Engineer: The target is the 10 kDa chaperonin from Carnobacteriaceae: MLKPLSNRVVLQFEKEEEKKVGSFLLPNSAKPAENMAKVVAVAKDVEDVKVGDMVVFEAFASEKVAHNGEEYIVVKVENLVAIVD

The starting nanobody, numbered sequentially along its chain, is: QVQLVESGGGLVQAGGSLRLSCGASGTGFSVLIMGWYRQASGKQRELVASIIIGGRTRYADSVKGRFTISRDNAKNTVYLQMNSLKPEDTAVYYCKAQILQGRPLWEYWGQGTQVTVSS

This is the structural model for those sequences.
């Protein structure tokens, strides 16, 4: 389990089923964005975001990390854009 | 359904200026991220500048100090002020918006506007 430090959060993309549904329903000029994911861990000093939140993040300011066969995104809270719901 | 409408491209001499605009039409959505990308002939599309709903901006190193991105949240419109233009700025400029309308987050692209900088 990745435990982030210093104002970082760990994100994970939701299941592929949502991507498939989105692809079938999209107009030709739109596609699902890849920079929204679920928070699976937060650093000790993070207060505004909690595990289970869906967040939008700035992808170029994030890091992809592989751990135990799973892919995660590590990003600083300052590079999050919004909590969804 | 959301559409992006771009304007402001054209032909300009080196050292000149252009202002691009891109409006997101429609209702019932929140525009979280807007930005400008460009693609020169034979090259990959690259980020030029972006601005998020909270106002944070980012710029490619090649345009810092010359280009300024801004947005009018009431109109869901983003602007790119391009000053001190150089021939290497010649490209098709694309507006991109990432828009929250329910779930998921949607990514939209404009059709592009040509910017040509002559020496």
């Amino acid at each position: 389990m990745l435990k982030p430090l210093s104002n970082r959060v760990v994100l994970q993309f939701e299941k592929e089923e949502e991507k498939k549904v989105g692809s079938f329903l999209l107009p030709n000029s739109a596609k699902p964005a890849e920079n929204m994911a679920k928070v699976v861990a937060v650093a000790k000093d993070v207060e505004d975001v909690k595990v289970g939140d869906m967040v939008v993040f700035e992808a170029f300011a994030s890091e992809k990390v592989a751990h135990n066969g799973e892919e995660y995104i590590v990003v600083k809270v300052e590079n999050l854009v919004a909590i969804v719901d | 359904q959301v559409q992006l409408v771009e304007s402001g491209g054209g032909l300009v001499q080196a050292g000149g200026s252009l202002r691009l605009s891109c409006g997101a039409s429609g209702t019932g959505f929140s525009v979280l991220i807007m930005g400008w990308y460009r693609q020169a002939s034979g090259k990959q599309r690259e980020l030029v500048a972006s601005i998020i709903i909270g106002g944070r901006t980012r710029y490619a190193d090649s345009v810092k100090g010359r280009f300024t991105i801004s947005r009018d949240n009431a109109k869901n419109t983003v602007y790119l002020q391009m000053n001190s233009l150089k021939p290497e700025d010649t490209a098709v400029y694309y507006c991109k918006a990432q828009i929250l309308q329910g779930r998921p987050l949607w990514e939209y692209w404009g059709q592009g506007t040509q910017v040509t900088v002559s020496s």

Analyst: All structures and effects here come from computed models assessed at the interface, not from measurements.

Engineer: What do Q101E and Y108M do in the binder's CDR3? Q101 has no stable contact, and Y108 rests on target A30.

Analyst: They are predicted to be beneficial, making this mutant the parent. E101 hydrogen-bonds to target S23 and touches L25, while M108 reaches P27 as well as A30. Binder V2 and I99 also engage the target's L25–L26 stretch. A better grip on this loop probably helps, though neither edit is isolated.

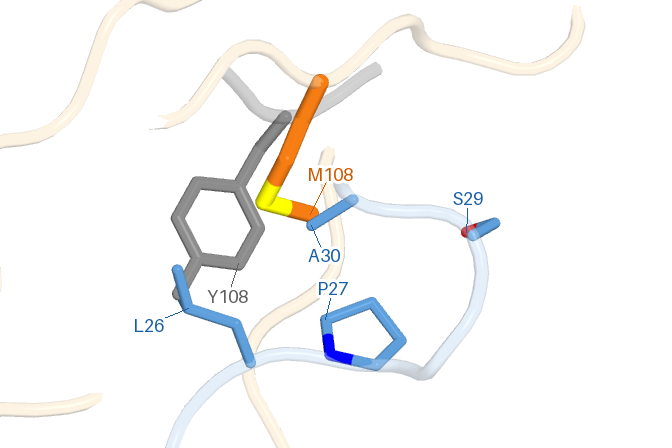
Y108M beside target L26, P27, S29 and A30, with the old side chain gray, the new one orange and target residues blue. In every panel, a dashed line is a polar contact in that particular model; the text follows the consensus of the predictions, so the two can differ.

Engineer: How about I53D in CDR2 with R103D? I53 has no lasting partner, and R103 grazes target M36.

Analyst: The pair is predicted to be severely damaging, with no reliable placement of the binder. Added negative charge may suit this acidic target poorly.

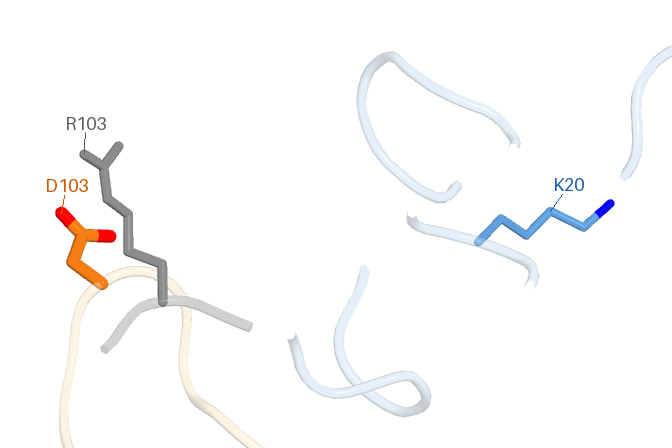
R103D, shown with target K20.

Engineer: And R56S with R103I? CDR2's R56 lightly touches target E58, E78 and N79, while R103 brushes M36.

Analyst: Predicted affinity is lower. I103 still brushes M36, but S56 has no steady contact. Removing positive charge near the target's glutamates could be the cost.

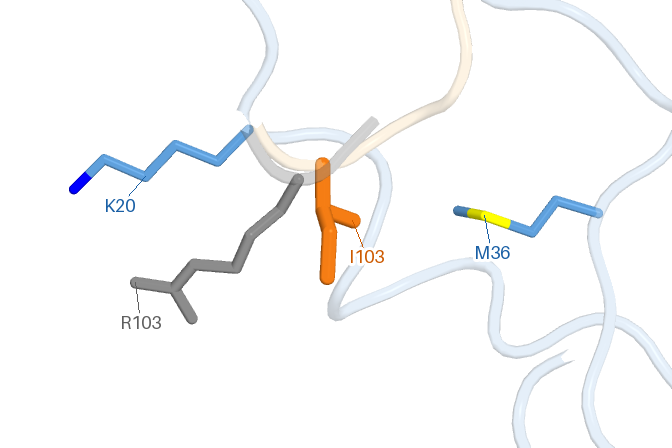
R103I with target K20 and M36.

Engineer: Take I33T in CDR1 plus E101R. I33 lies against target V81, and E101 contacts S23 and L25.

Analyst: This mutant is predicted to bind more weakly, and its position is uncertain. Threonine offers V81 less hydrophobic surface, and arginine reverses the charge at 101, so either could be responsible.

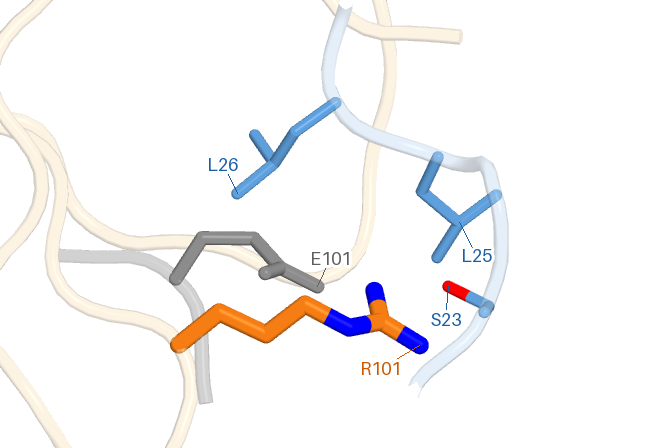
E101R near target S23, L25 and L26.

Engineer: What about L32Q and S50L? CDR1's L32 sits on target V56, and CDR2's S50 skims E58 and F60.

Analyst: They are predicted to destabilize the complex. No dependable arrangement emerges, so I can only suggest that glutamine is too polar for V56 or that leucine crowds the interface.

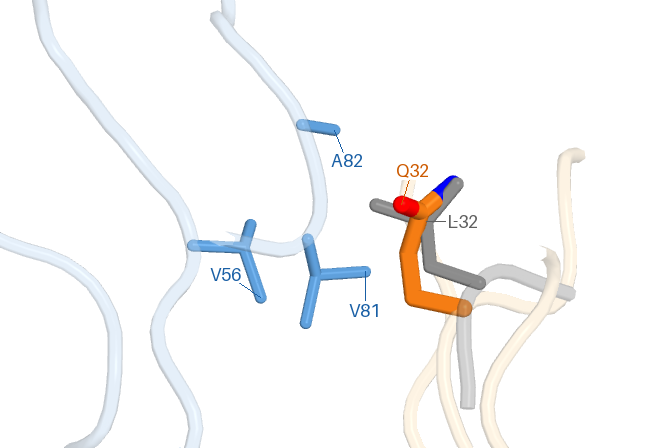
L32Q with target V56, V81 and A82.

Engineer: Suppose R103G accompanies the reversal M108Y. R103 only grazes target M36, while M108 covers P27 and A30.

Analyst: The combination is predicted to be neutral, so the parent stays. G103 lightly touches M36 and V84. Y108 keeps only A30, and the binder's N-terminus loses contacts with the target loop. Neither arginine nor methionine looks essential, unless the edits offset each other.

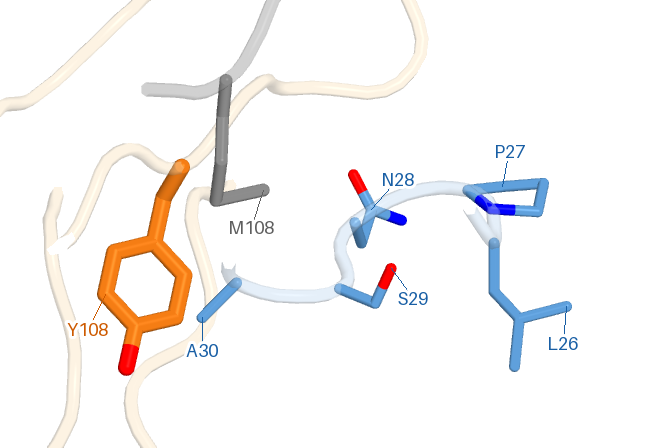
M108Y alongside target residues L26 through A30.

Engineer: How do I33L and R58S fare? I33 touches target V81. CDR2's R58 forms a salt bridge with target E58, leans on F60 and hydrogen-bonds to N79.

Analyst: Together they are predicted to be deleterious, and the binding mode is unresolved. Serine is probably too short to replace arginine's contacts, and leucine's different branching may fit V81 less well.

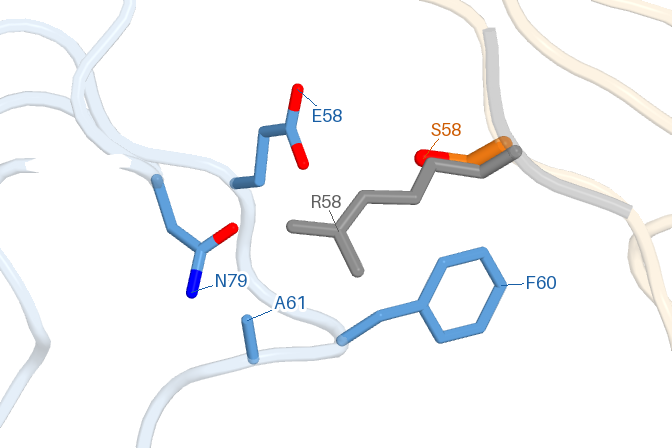
R58S with target E58, F60, A61 and N79.

Engineer: Consider R103Q with E107W. R103 skims target M36, while E107 pairs its backbone with K31 and lies against K31 and A33.

Analyst: The mutant is predicted to bind far more weakly, without a trustworthy orientation. Bulky tryptophan may disrupt the backbone pairing, and it removes an acid beside the target's lysine. That seems likelier than an effect at 103, but the edits are not separated.

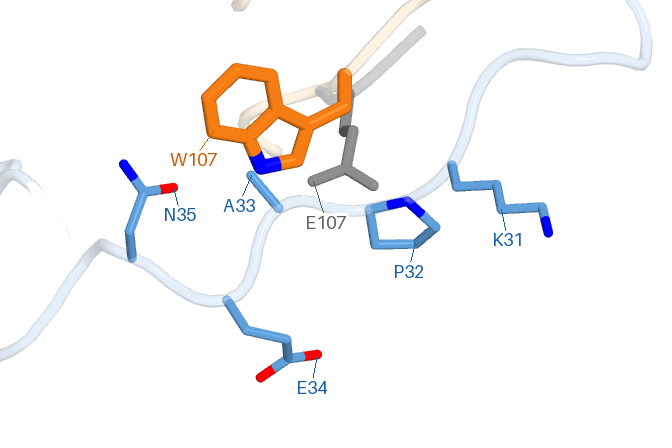
E107W beside target residues K31 through N35.

Engineer: What does E101T do alone? The glutamate hydrogen-bonds to target S23 and touches L25.

Analyst: It is predicted to be tolerated, with no real gain, so E101 stays. Threonine keeps L25 but loses the S23 bond, which suggests that bond is dispensable here.

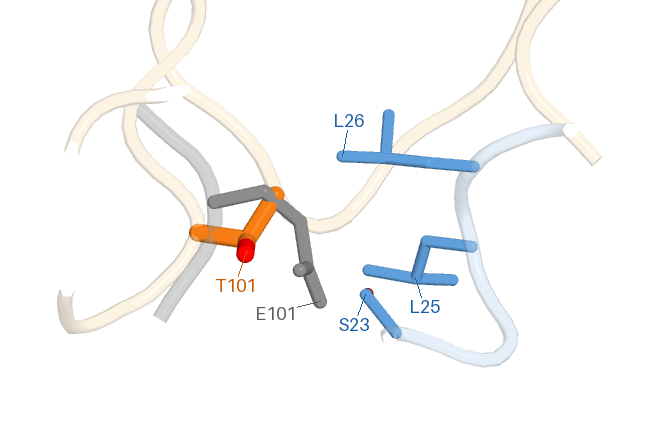
E101T with target S23, L25 and L26.

Engineer: And R58H, at the arginine that engages target E58, F60 and N79?

Analyst: Predicted affinity is higher, and this becomes the parent. Histidine retains only F60, giving up the salt bridge and hydrogen bond. Its compact ring may suit that aromatic neighbor, while exposed polar contacts often gain little over contact with water.

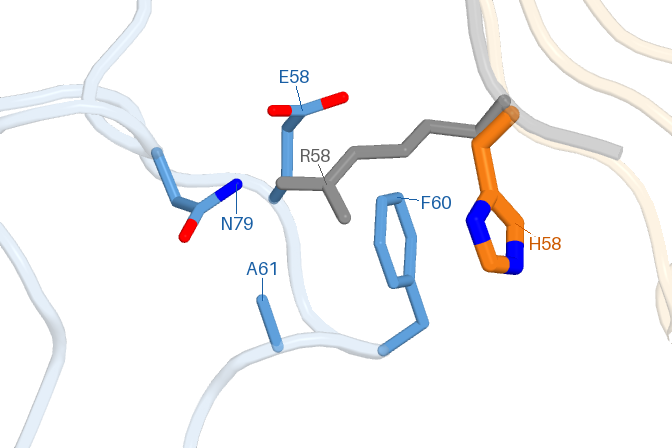
R58H near target E58, F60, A61 and N79.

Engineer: What happens with Q98E and L105F in CDR3? Q98 hydrogen-bonds to target N35. L105 pairs its backbone with A33 and touches A33 and V56.

Analyst: They are predicted to stabilize the complex, and both carry forward. E98 keeps the N35 bond. F105 preserves leucine's contacts and adds N35 and M36, while binder E101 gains a bond to the L25 backbone. The larger ring plausibly fills this patch better, though it is not assessed alone.

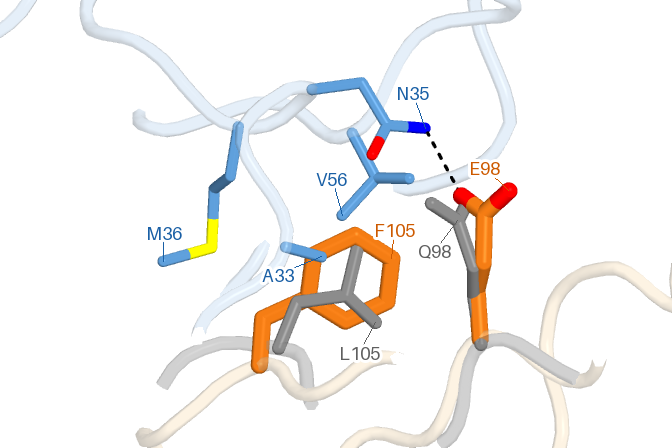
L105F and Q98E with target A33, N35, M36 and V56.

Engineer: What if we now reverse position 58 with H58R? The histidine rests on target F60.

Analyst: That is predicted to be strongly deleterious. Arginine regains target E58 and N79 but now misses F60, and binder E101 loses its bond to L25. Again, the salt bridge appears to be worth less than histidine's fit.

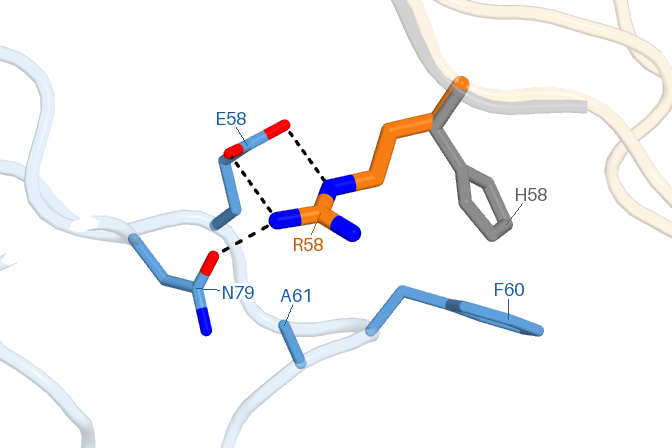
H58R with target E58, F60, A61 and N79.

Engineer: How about E101L and M108T? E101 hydrogen-bonds to target S23 and the L25 backbone, and M108 covers L26, P27 and A30.

Analyst: Predicted affinity is much lower. L101 touches only L26. T108 keeps A30 and bonds to S29, but gives up L26 and P27, while binder W106 loses G22 and S23. The combined changes probably loosen the hold on this loop.

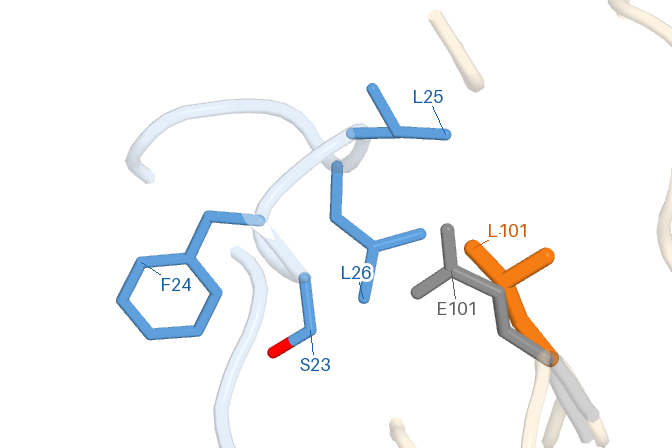
E101L beside target S23, F24, L25 and L26.

Engineer: Take I52T with P104S. CDR2's I52 touches target E58 and V81, and CDR3's P104 has no consistent partner.

Analyst: The pair is predicted to be advantageous and gives the new parent. T52 keeps the same neighbors, and S104 still has none. Binder R56 gains packing against target E78, although R56 and E101 lose bonds to the target backbone. These contacts don't clearly explain the gain.

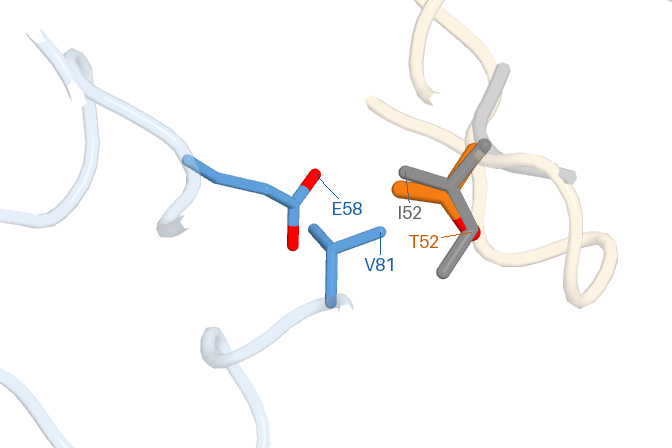
I52T with target E58 and V81.

Engineer: What about E98N, where the glutamate hydrogen-bonds to target N35?

Analyst: The predicted effect is neutral, and the parent keeps E98. Asparagine makes that bond too, as glutamine does, so hydrogen bonding seems to matter more here than charge.

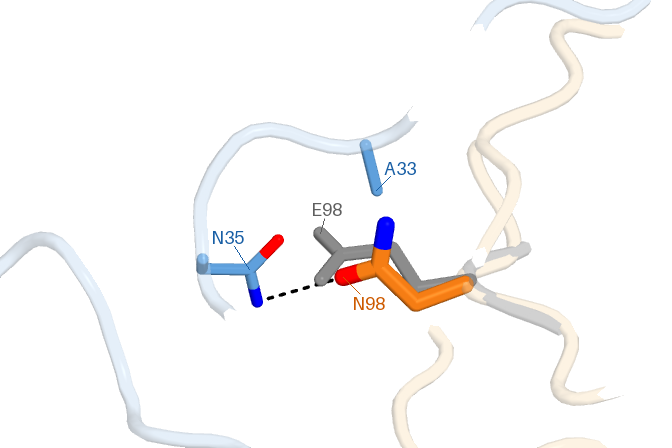
E98N near target A33 and N35.

Engineer: And H58F with S104V? H58 lies against target F60, while S104 makes no steady contact.

Analyst: They are predicted to be highly damaging. F58 contacts target E58 and A61 instead, binder Y37 takes up F60, and V104 brushes V21. Binder R56 loses its salt bridge with target E58, and T52 loses that residue too. The larger ring may disturb CDR2's fit, though valine could share the blame.

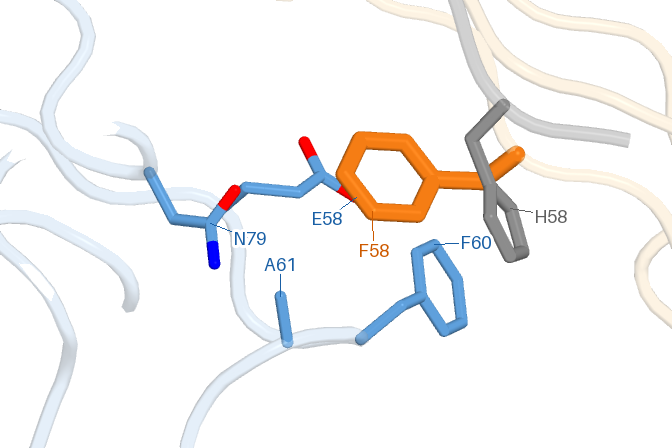
H58F with target E58, F60, A61 and N79.

Engineer: Which design comes out best overall?

Analyst: The parent carrying I52T, R58H, Q98E, Q101E, P104S, L105F and Y108M. It has a confidently modelled interface and is predicted to bind far more tightly than the start: QVQLVESGGGLVQAGGSLRLSCGASGTGFSVLIMGWYRQASGKQRELVASITIGGRTHYADSVKGRFTISRDNAKNTVYLQMNSLKPEDTAVYYCKAEILEGRSFWEMWGQGTQVTVSS

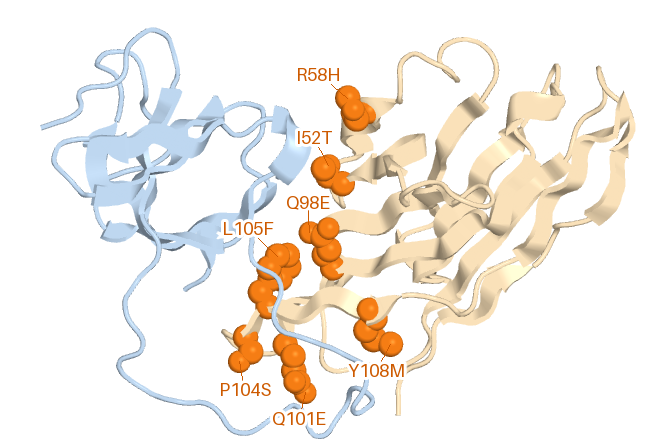
The final complex, with the target pale blue, the binder pale orange and side chains that differ from the start as orange spheres.

Engineer: So what does this target want from a binder?

Analyst: The predictions favor a CDR3 that grips the target's G22–A33 loop through W106 and the backbone pairing of F105 and E107, helped by the binder's N-terminus. They favor a large hydrophobic side chain at binder position 105, a hydrogen-bonding one at 98, glutamate or threonine at 101, and methionine or possibly tyrosine at 108.

On the target's strands, the favored designs keep binder L32, I33 and L100 against V56, V81 and V84. In CDR2, they put H58 against target F60, T52 beside E58 and V81, and R56 near the glutamates.

The clearest thing to avoid is arginine at 58, despite its salt bridge. Paired edits also caution against polar residues at 32 and 33, aspartates at 53 and 103, serine at 56, serine or phenylalanine at 58, arginine or leucine at 101, tryptophan at 107 and threonine at 108, though their individual effects remain uncertain.